The target was a helicase-associated domain-containing protein from a Planctomycetaceae bacterium.

Target sequence: MDNNLRFQWYVVALRQFASREGHCRVPALHVEVLEGMEVKLGSFVSYQRQRRRKLREDLNLAQNRGDLEAVRKLESTMRKFKEREEELEAIAGWAWGPLRPGPSSKAARNREIKQLYGNGTQVKALADRYELSRQRIHQIVGPGALTNA

Starting minibinder sequence: MELSEEEERKANLAAIFVALKEGKKNPEFQNEVIEVLVDKSLSPEEKAKKKVEILKKYGFDPEEILKKEKEIAEKIEGMNDKEAFEYFLKLMKE

Structure prediction before any mutation:
Amino acid sequence: MDNNLRFQWYVVALRQFASREGHCRVPALHVEVLEGMEVKLGSFVSYQRQRRRKLREDLNLAQNRGDLEAVRKLESTMRKFKEREEELEAIAGWAWGPLRPGPSSKAARNREIKQLYGNGTQVKALADRYELSRQRIHQIVGPGALTNA
Amino acid sequence: MELSEEEERKANLAAIFVALKEGKKNPEFQNEVIEVLVDKSLSPEEKAKKKVEILKKYGFDPEEILKKEKEIAEKIEGMNDKEAFEYFLKLMKE
Repeated sequence: MDNNLRFQWYVVALRQFASREGHCRVPALHVEVLEGMEVKLGSFVSYQRQRRRKLREDLNLAQNRGDLEAVRKLESTMRKFKEREEELEAIAGWAWGPLRPGPSSKAARNREIKQLYGNGTQVKALADRYELSRQRIHQIVGPGALTNA
Repeated sequence: MELSEEEERKANLAAIFVALKEGKKNPEFQNEVIEVLVDKSLSPEEKAKKKVEILKKYGFDPEEILKKEKEIAEKIEGMNDKEAFEYFLKLMKE
């Protein structure tokens, strides 16, 4: 079974979703229809994020306990996953973790908003997604956003 | 000269298959062309025009690529979607 070919098909479906919705925050149960074919896109996205998180967590634990064989195996697995990470990261609006706005995370949120806006996401869609006013979205993506914090 | 909705779907599906196959080692080409093919806001004419521009940019002969797409579209015309996808998987191995 060639899992990379199926992965590419899911990535095409994800690009279609992102083109339509302006983001890659796919609901967990979402099924995307790609040229008449049903693609369980929500499960796919969740699996990719979970897999990356687990690999990073497992590597950290193996490093902390000095398990050199486990570190070597996990690093090999992470190198094999790297190509898939790069394909997903090339999609406008892709983020590996849930966005969690907070006092220390406003810069990350605003960076994502700017990226999505630059890739064609409508201001109304951004305002709805982040629960901000349209005026606040304009402030984030406008010329004043060049000011350093 | 307007294609039926199903004929347009199969033609676009064939174009996606060709883009994935021909772009196997060129992710920038694949990304640019796929973005056009999945954009539901573009008419078939707009997609065709943008695709030709991208094909030329990356050194493809548009007539050769469109011929491949037409051959695949004709091959999958009588297939259900599962059969068409299995055919695509076979193409990617070749």

Every structure and binding effect described here was predicted by computation rather than measured.

The Q30E+A84G mutant was predicted to bind about as well as the starting sequence, which remained the working design. In binder helix 2, E30 grazed target Q8 just as Q30 had. In helix 5, glycine gave up alanine's faint touch on target M37, and binder L13 also lost that methionine. These contacts appeared to matter little.

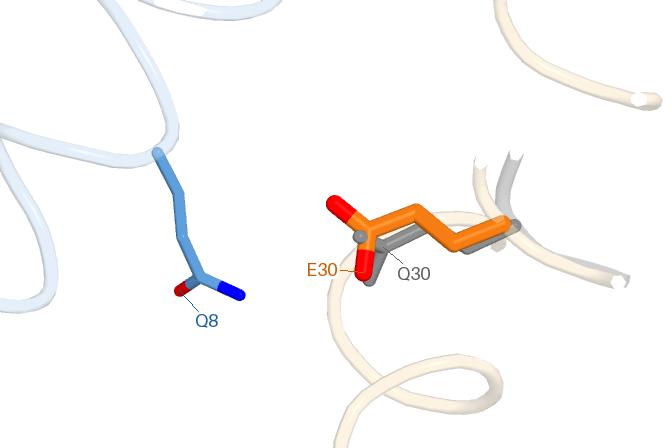
Q30E near target Q8, with the old side chain in gray, the new one in orange and target residues in blue. These views use one predicted model apiece and draw its polar contacts as dashes; the discussion ignores those that don't recur across predictions.

Predicted binding dropped with L89Y+M92L. Both helix 5 positions still packed against target L5, and the tyrosine also reached target R6. No lost contact explained the decline, although the original aliphatic pair may have fitted the leucine better.

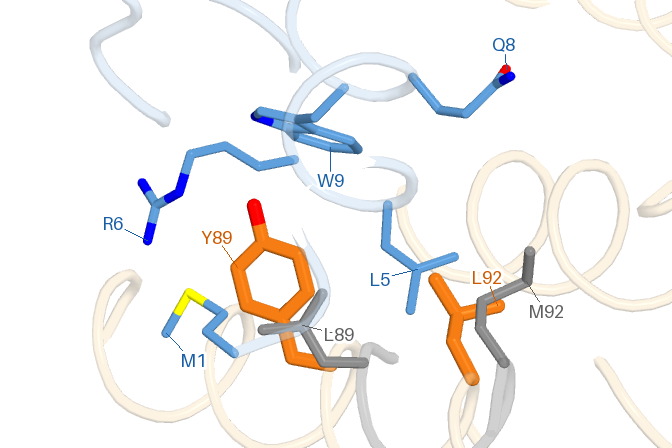
L89Y+M92L with target M1, L5, R6, Q8 and W9.

With I16Y+V38S in place, the binder appeared to fall far short of the working design, and no reliable pose emerged. I16, in helix 1, had rested on target V12, and V38, in helix 2, on target R15 and Q16. Tyrosine may have crowded the first site, or the small, polar serine may have left the second poorly covered.

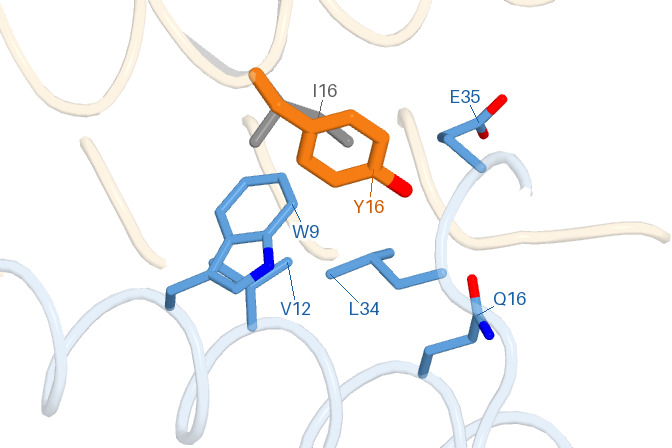
I16Y with target W9, V12, Q16, L34 and E35.

The N12L+F85L mutant was a large predicted step backward, with no dependable placement on the target. N12, in helix 1, had hydrogen-bonded to target E35, which a leucine side chain cannot do. F85, in helix 5, had covered target W9 and M37 with a ring broader than leucine. Either loss could have been responsible.

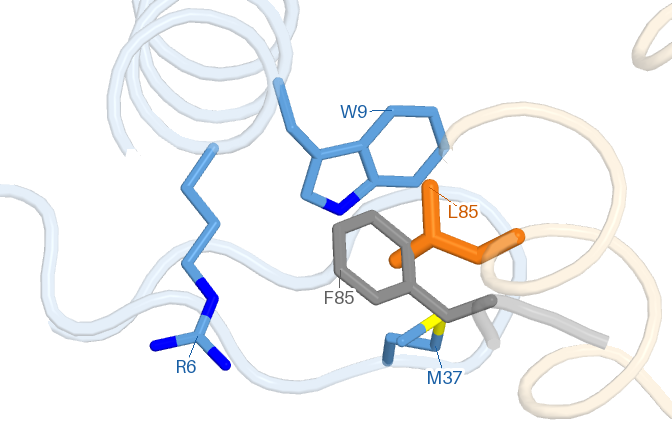
F85L with target R6, W9 and M37.

Computed binding fell sharply with V38Q+D81L. Q38 kept target Q16 but lost target R15, while position 81, in helix 5, shifted from target M37 to G36. Binder I16 and L20 picked up target E35 and Q8, respectively, but binder R9 lost its hydrogen bond to the target E35 backbone. The added packing apparently did not compensate.

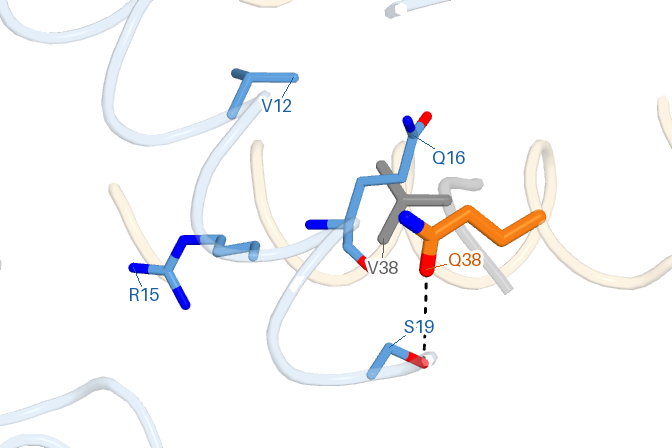
V38Q with target V12, R15, Q16 and S19.

Carrying V38G+M92L, the binder was expected to bind far more weakly than the working design, and its pose was uncertain. Glycine removed the side chain that had lain against target R15 and Q16, and it also tends to destabilize helices. M92L, beside target L5, had previously been compatible with a defined pose, which cast more suspicion on V38G.

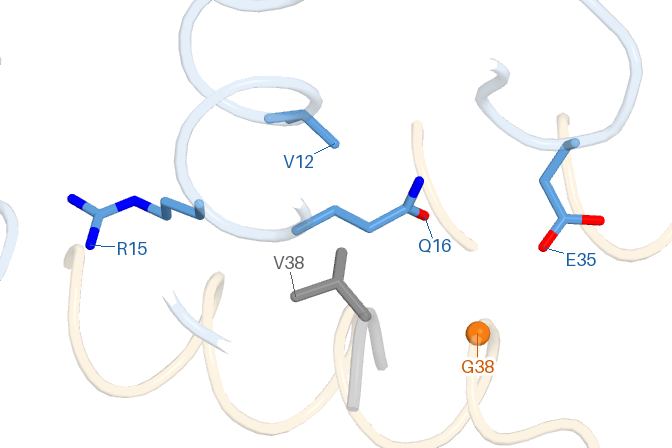
V38G with target V12, R15, Q16 and E35.

N12K+F17M was a severe regression in predicted binding and yielded no trustworthy complex. Lysine might seem a natural partner for target E35, but its length may have prevented it from reproducing asparagine's hydrogen bond. Methionine meanwhile replaced a helix 1 ring that had packed on target W9, so the cause remained ambiguous.

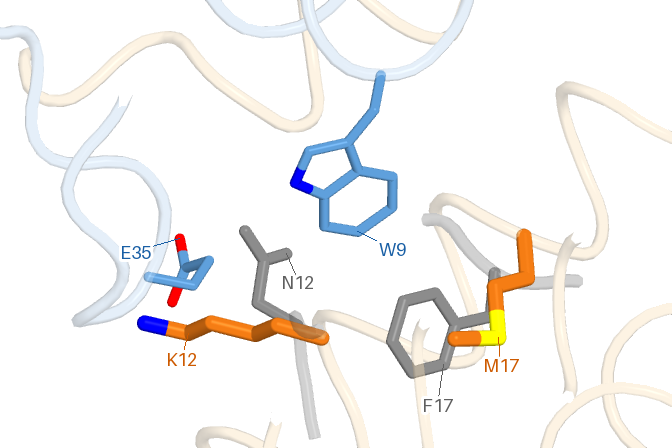
N12K+F17M with target W9 and E35.

Modelled binding stayed about level with E35Q+F85Y, and neither substitution was kept. The binder's own E35, in helix 2, had only brushed target R15, whereas glutamine hydrogen-bonded to target S19. Y85 held on to target W9 and exchanged target M37 for R6, suggesting that either aromatic ring could serve there.

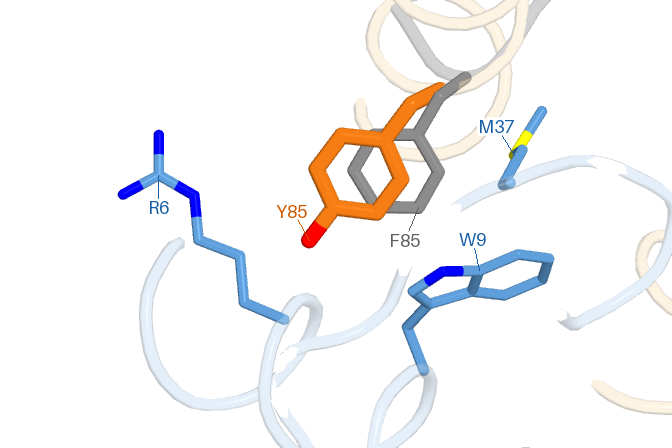
F85Y with target R6, W9 and M37.

With F17V+V38T, the binder was predicted to underperform the working design. V17 still met target W9, now joined by binder L20 and F88. T38 retained target Q16 but lost target R15. Threonine has nearly the shape of valine, so replacing a methyl with a hydroxyl may have spoiled packing against the arginine's hydrocarbon stem.

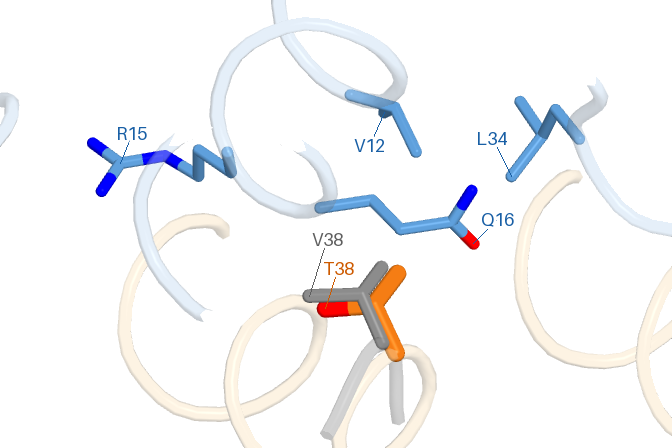
V38T with target V12, R15, Q16 and L34.

The E35F+L89F mutant also lost ground in the prediction. Binder F35 packed against target R15 and S19, and F89 remained on target L5. However, binder N31 no longer packed on R15, and binder L13 lost target M37. The larger rings may have disturbed their neighbors' fit.

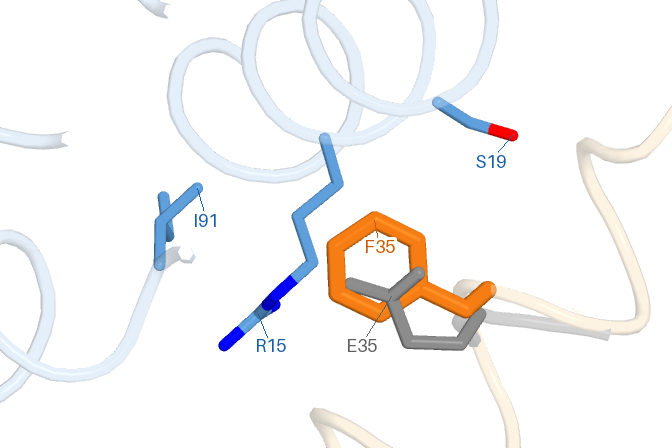
E35F with target R15, S19 and I91.

Expected binding dropped steeply with L13G+D81L. In helix 1, L13 had spanned target W9, E35 and M37, but glycine scarcely reached W9 and E35. L81 made only glancing contacts with target E35, G36 and M37. Binder L20 gained target Q8 and W9, yet binder F17 lost W9, and binder R9 again lost its hydrogen bond to the target backbone. Removing L13 plausibly left a hollow, although D81L had already featured in one poor mutant.

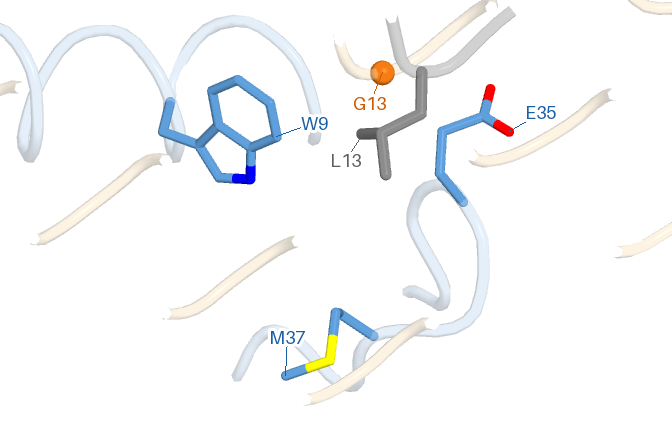
L13G with target W9, E35 and M37.

With V38A+F85Y in place, the binder appeared much weaker than the working design and could not be positioned with confidence. Because F85Y had been tolerated beside target W9 in an earlier pairing, V38A was the likelier cause. Alanine was probably too short to replace valine against target R15 and Q16.

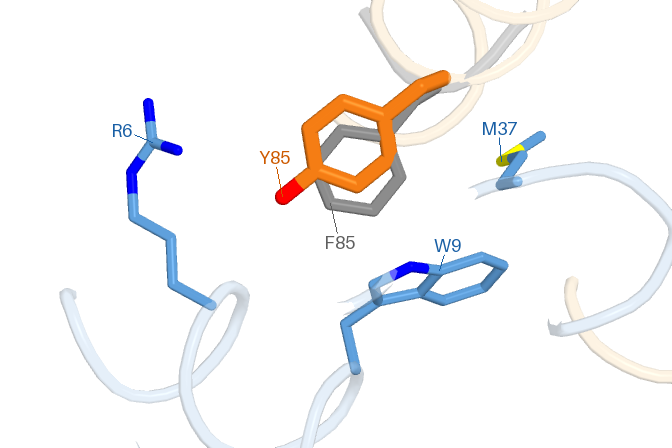
F85Y with target R6, W9 and M37.

F17V+D39Q brought no appreciable change in predicted binding and was not retained. Binder loop position 39 skimmed target S19 with either side chain. V17 stayed on target W9, again joined by binder L20 and F88, while binder L89 gained target R6. The ring at 17 thus seemed dispensable, pointing to V38T as the liability in the earlier F17V mutant.

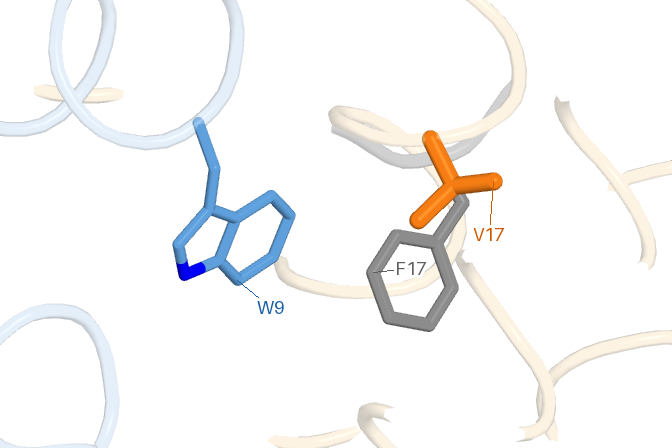
F17V with target W9.

Computed binding declined greatly with N12F+I16A, and no convincing pose was found. Phenylalanine could not supply the hydrogen bond from position 12 to target E35, and alanine offered less surface to target V12 than isoleucine had. The two effects could not be separated.

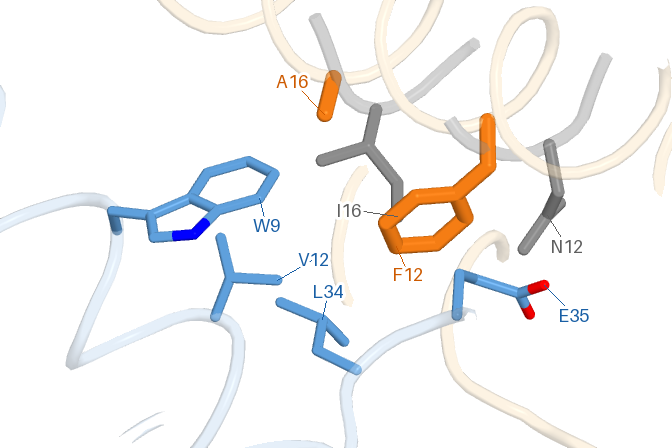
N12F+I16A with target W9, V12, L34 and E35.

Given N12L+E35A, the binder was likewise predicted to trail the working design by a wide margin, without a reliable pose. Binder E35 had only a marginal contact with target R15 and had tolerated glutamine. The more probable cause was therefore N12L, which put a nonpolar group where an amide had bonded to the carboxylate of target E35.

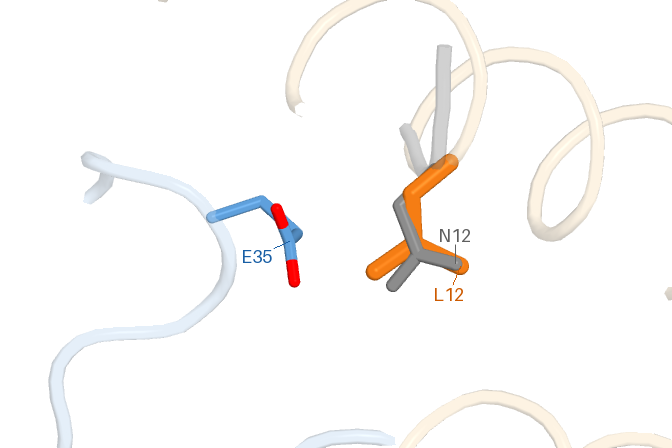
N12L with target E35.

The F29Y+D81N mutant was a predicted improvement and became the working design. Position 29, in binder helix 2, made no lasting target contact with either ring. N81 preserved the packing on target M37 and added a hydrogen bond to the backbone of target G36. Unlike charged aspartate, asparagine can donate to a backbone carbonyl. This offered a plausible explanation, though a contribution from F29Y could not be excluded.

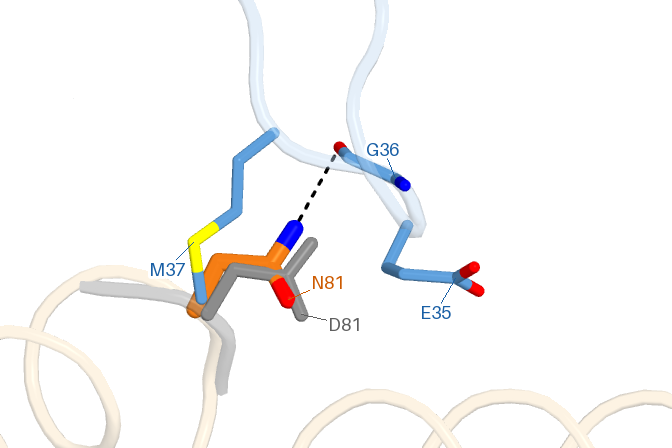
D81N with target E35, G36 and M37.

Predicted binding dropped from this new level with N81Y+L89K. Y81 packed on target E35, G36 and M37 but forfeited the backbone hydrogen bond. K89 still lay against target L5, which gained binder F85 and F88 and lost binder M92. The missing bond, or a charge beside the leucine, may have outweighed the broader packing.

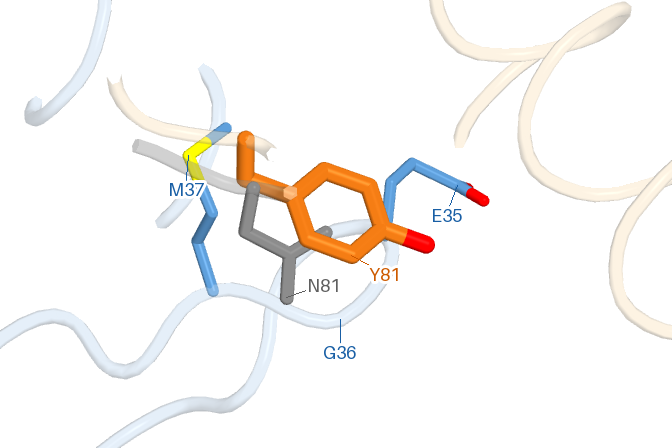
N81Y with target E35, G36 and M37.

With E8Y+L66K in place, the binder was predicted to outbind the working design, and both substitutions were adopted. Neither position, in binder helices 1 and 4 respectively, held a steady target contact before or after. Elsewhere, binder I16 gained target L34, binder L20 gained target Q8, and binder F17 moved from target W9 to L5. The effect was presumably indirect, and the contacts did not reveal which substitution produced it.

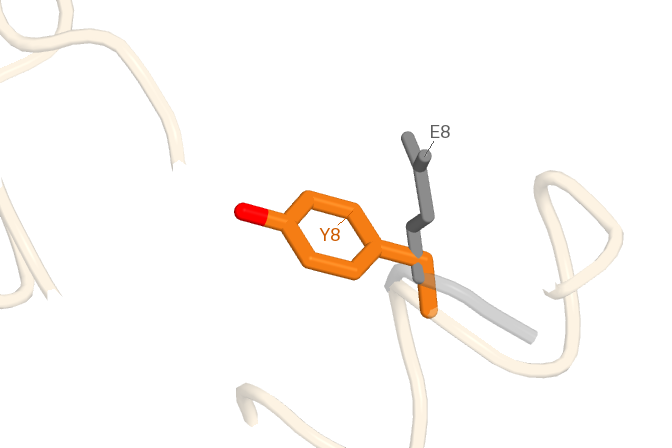
E8Y, with no target residue close enough to be drawn.

The best design overall carried E8Y+F29Y+L66K+D81N. It had a confidently modelled interface and was predicted to bind far better than the starting sequence.

Final sequence: MELSEEEYRKANLAAIFVALKEGKKNPEYQNEVIEVLVDKSLSPEEKAKKKVEILKKYGFDPEEIKKKEKEIAEKIEGMNNKEAFEYFLKLMKE

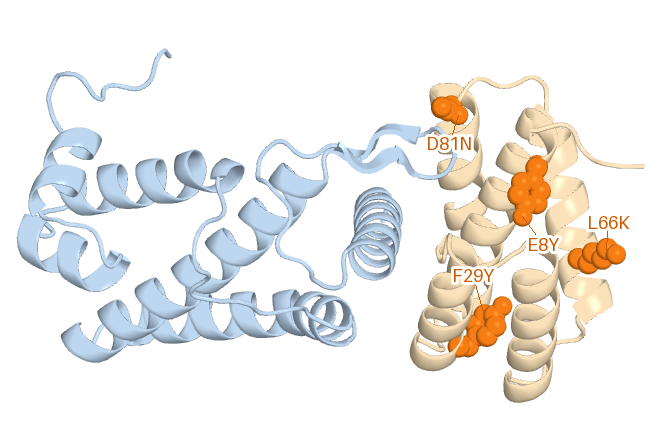
The final complex, with the target in pale blue, the binder in pale orange and the side chains that differ from the start as orange spheres.

Taken together, the predictions favored a snug nonpolar surface supported by well-placed polar groups. Binder L13, I16 and L20 covered the patch around target W9 and V12, with an aromatic residue at binder 85 also meeting W9. Binder L89 and M92 suited target L5, whereas position 17 tolerated valine in place of phenylalanine. Against target R15 and Q16, the preferred residue was valine at binder 38, since every mutant with a smaller or more polar replacement fared worse. Binder I34 packed alongside it, and binder N31 and E35 gave R15 polar partners.

At target E35 and G36, the predictions favored side chains able to donate hydrogen bonds or offer a positive charge. Binder N12 and K40 engaged the glutamate, binder R9 its backbone, and binder N81 the glycine backbone. The changes to avoid were replacing N12, shrinking L13, resizing I16, and placing leucine or tyrosine at 81 or an aromatic or charged residue at 89. Because the substitutions came in pairs, these preferences remained inferences, best supported at binder positions 12 and 38.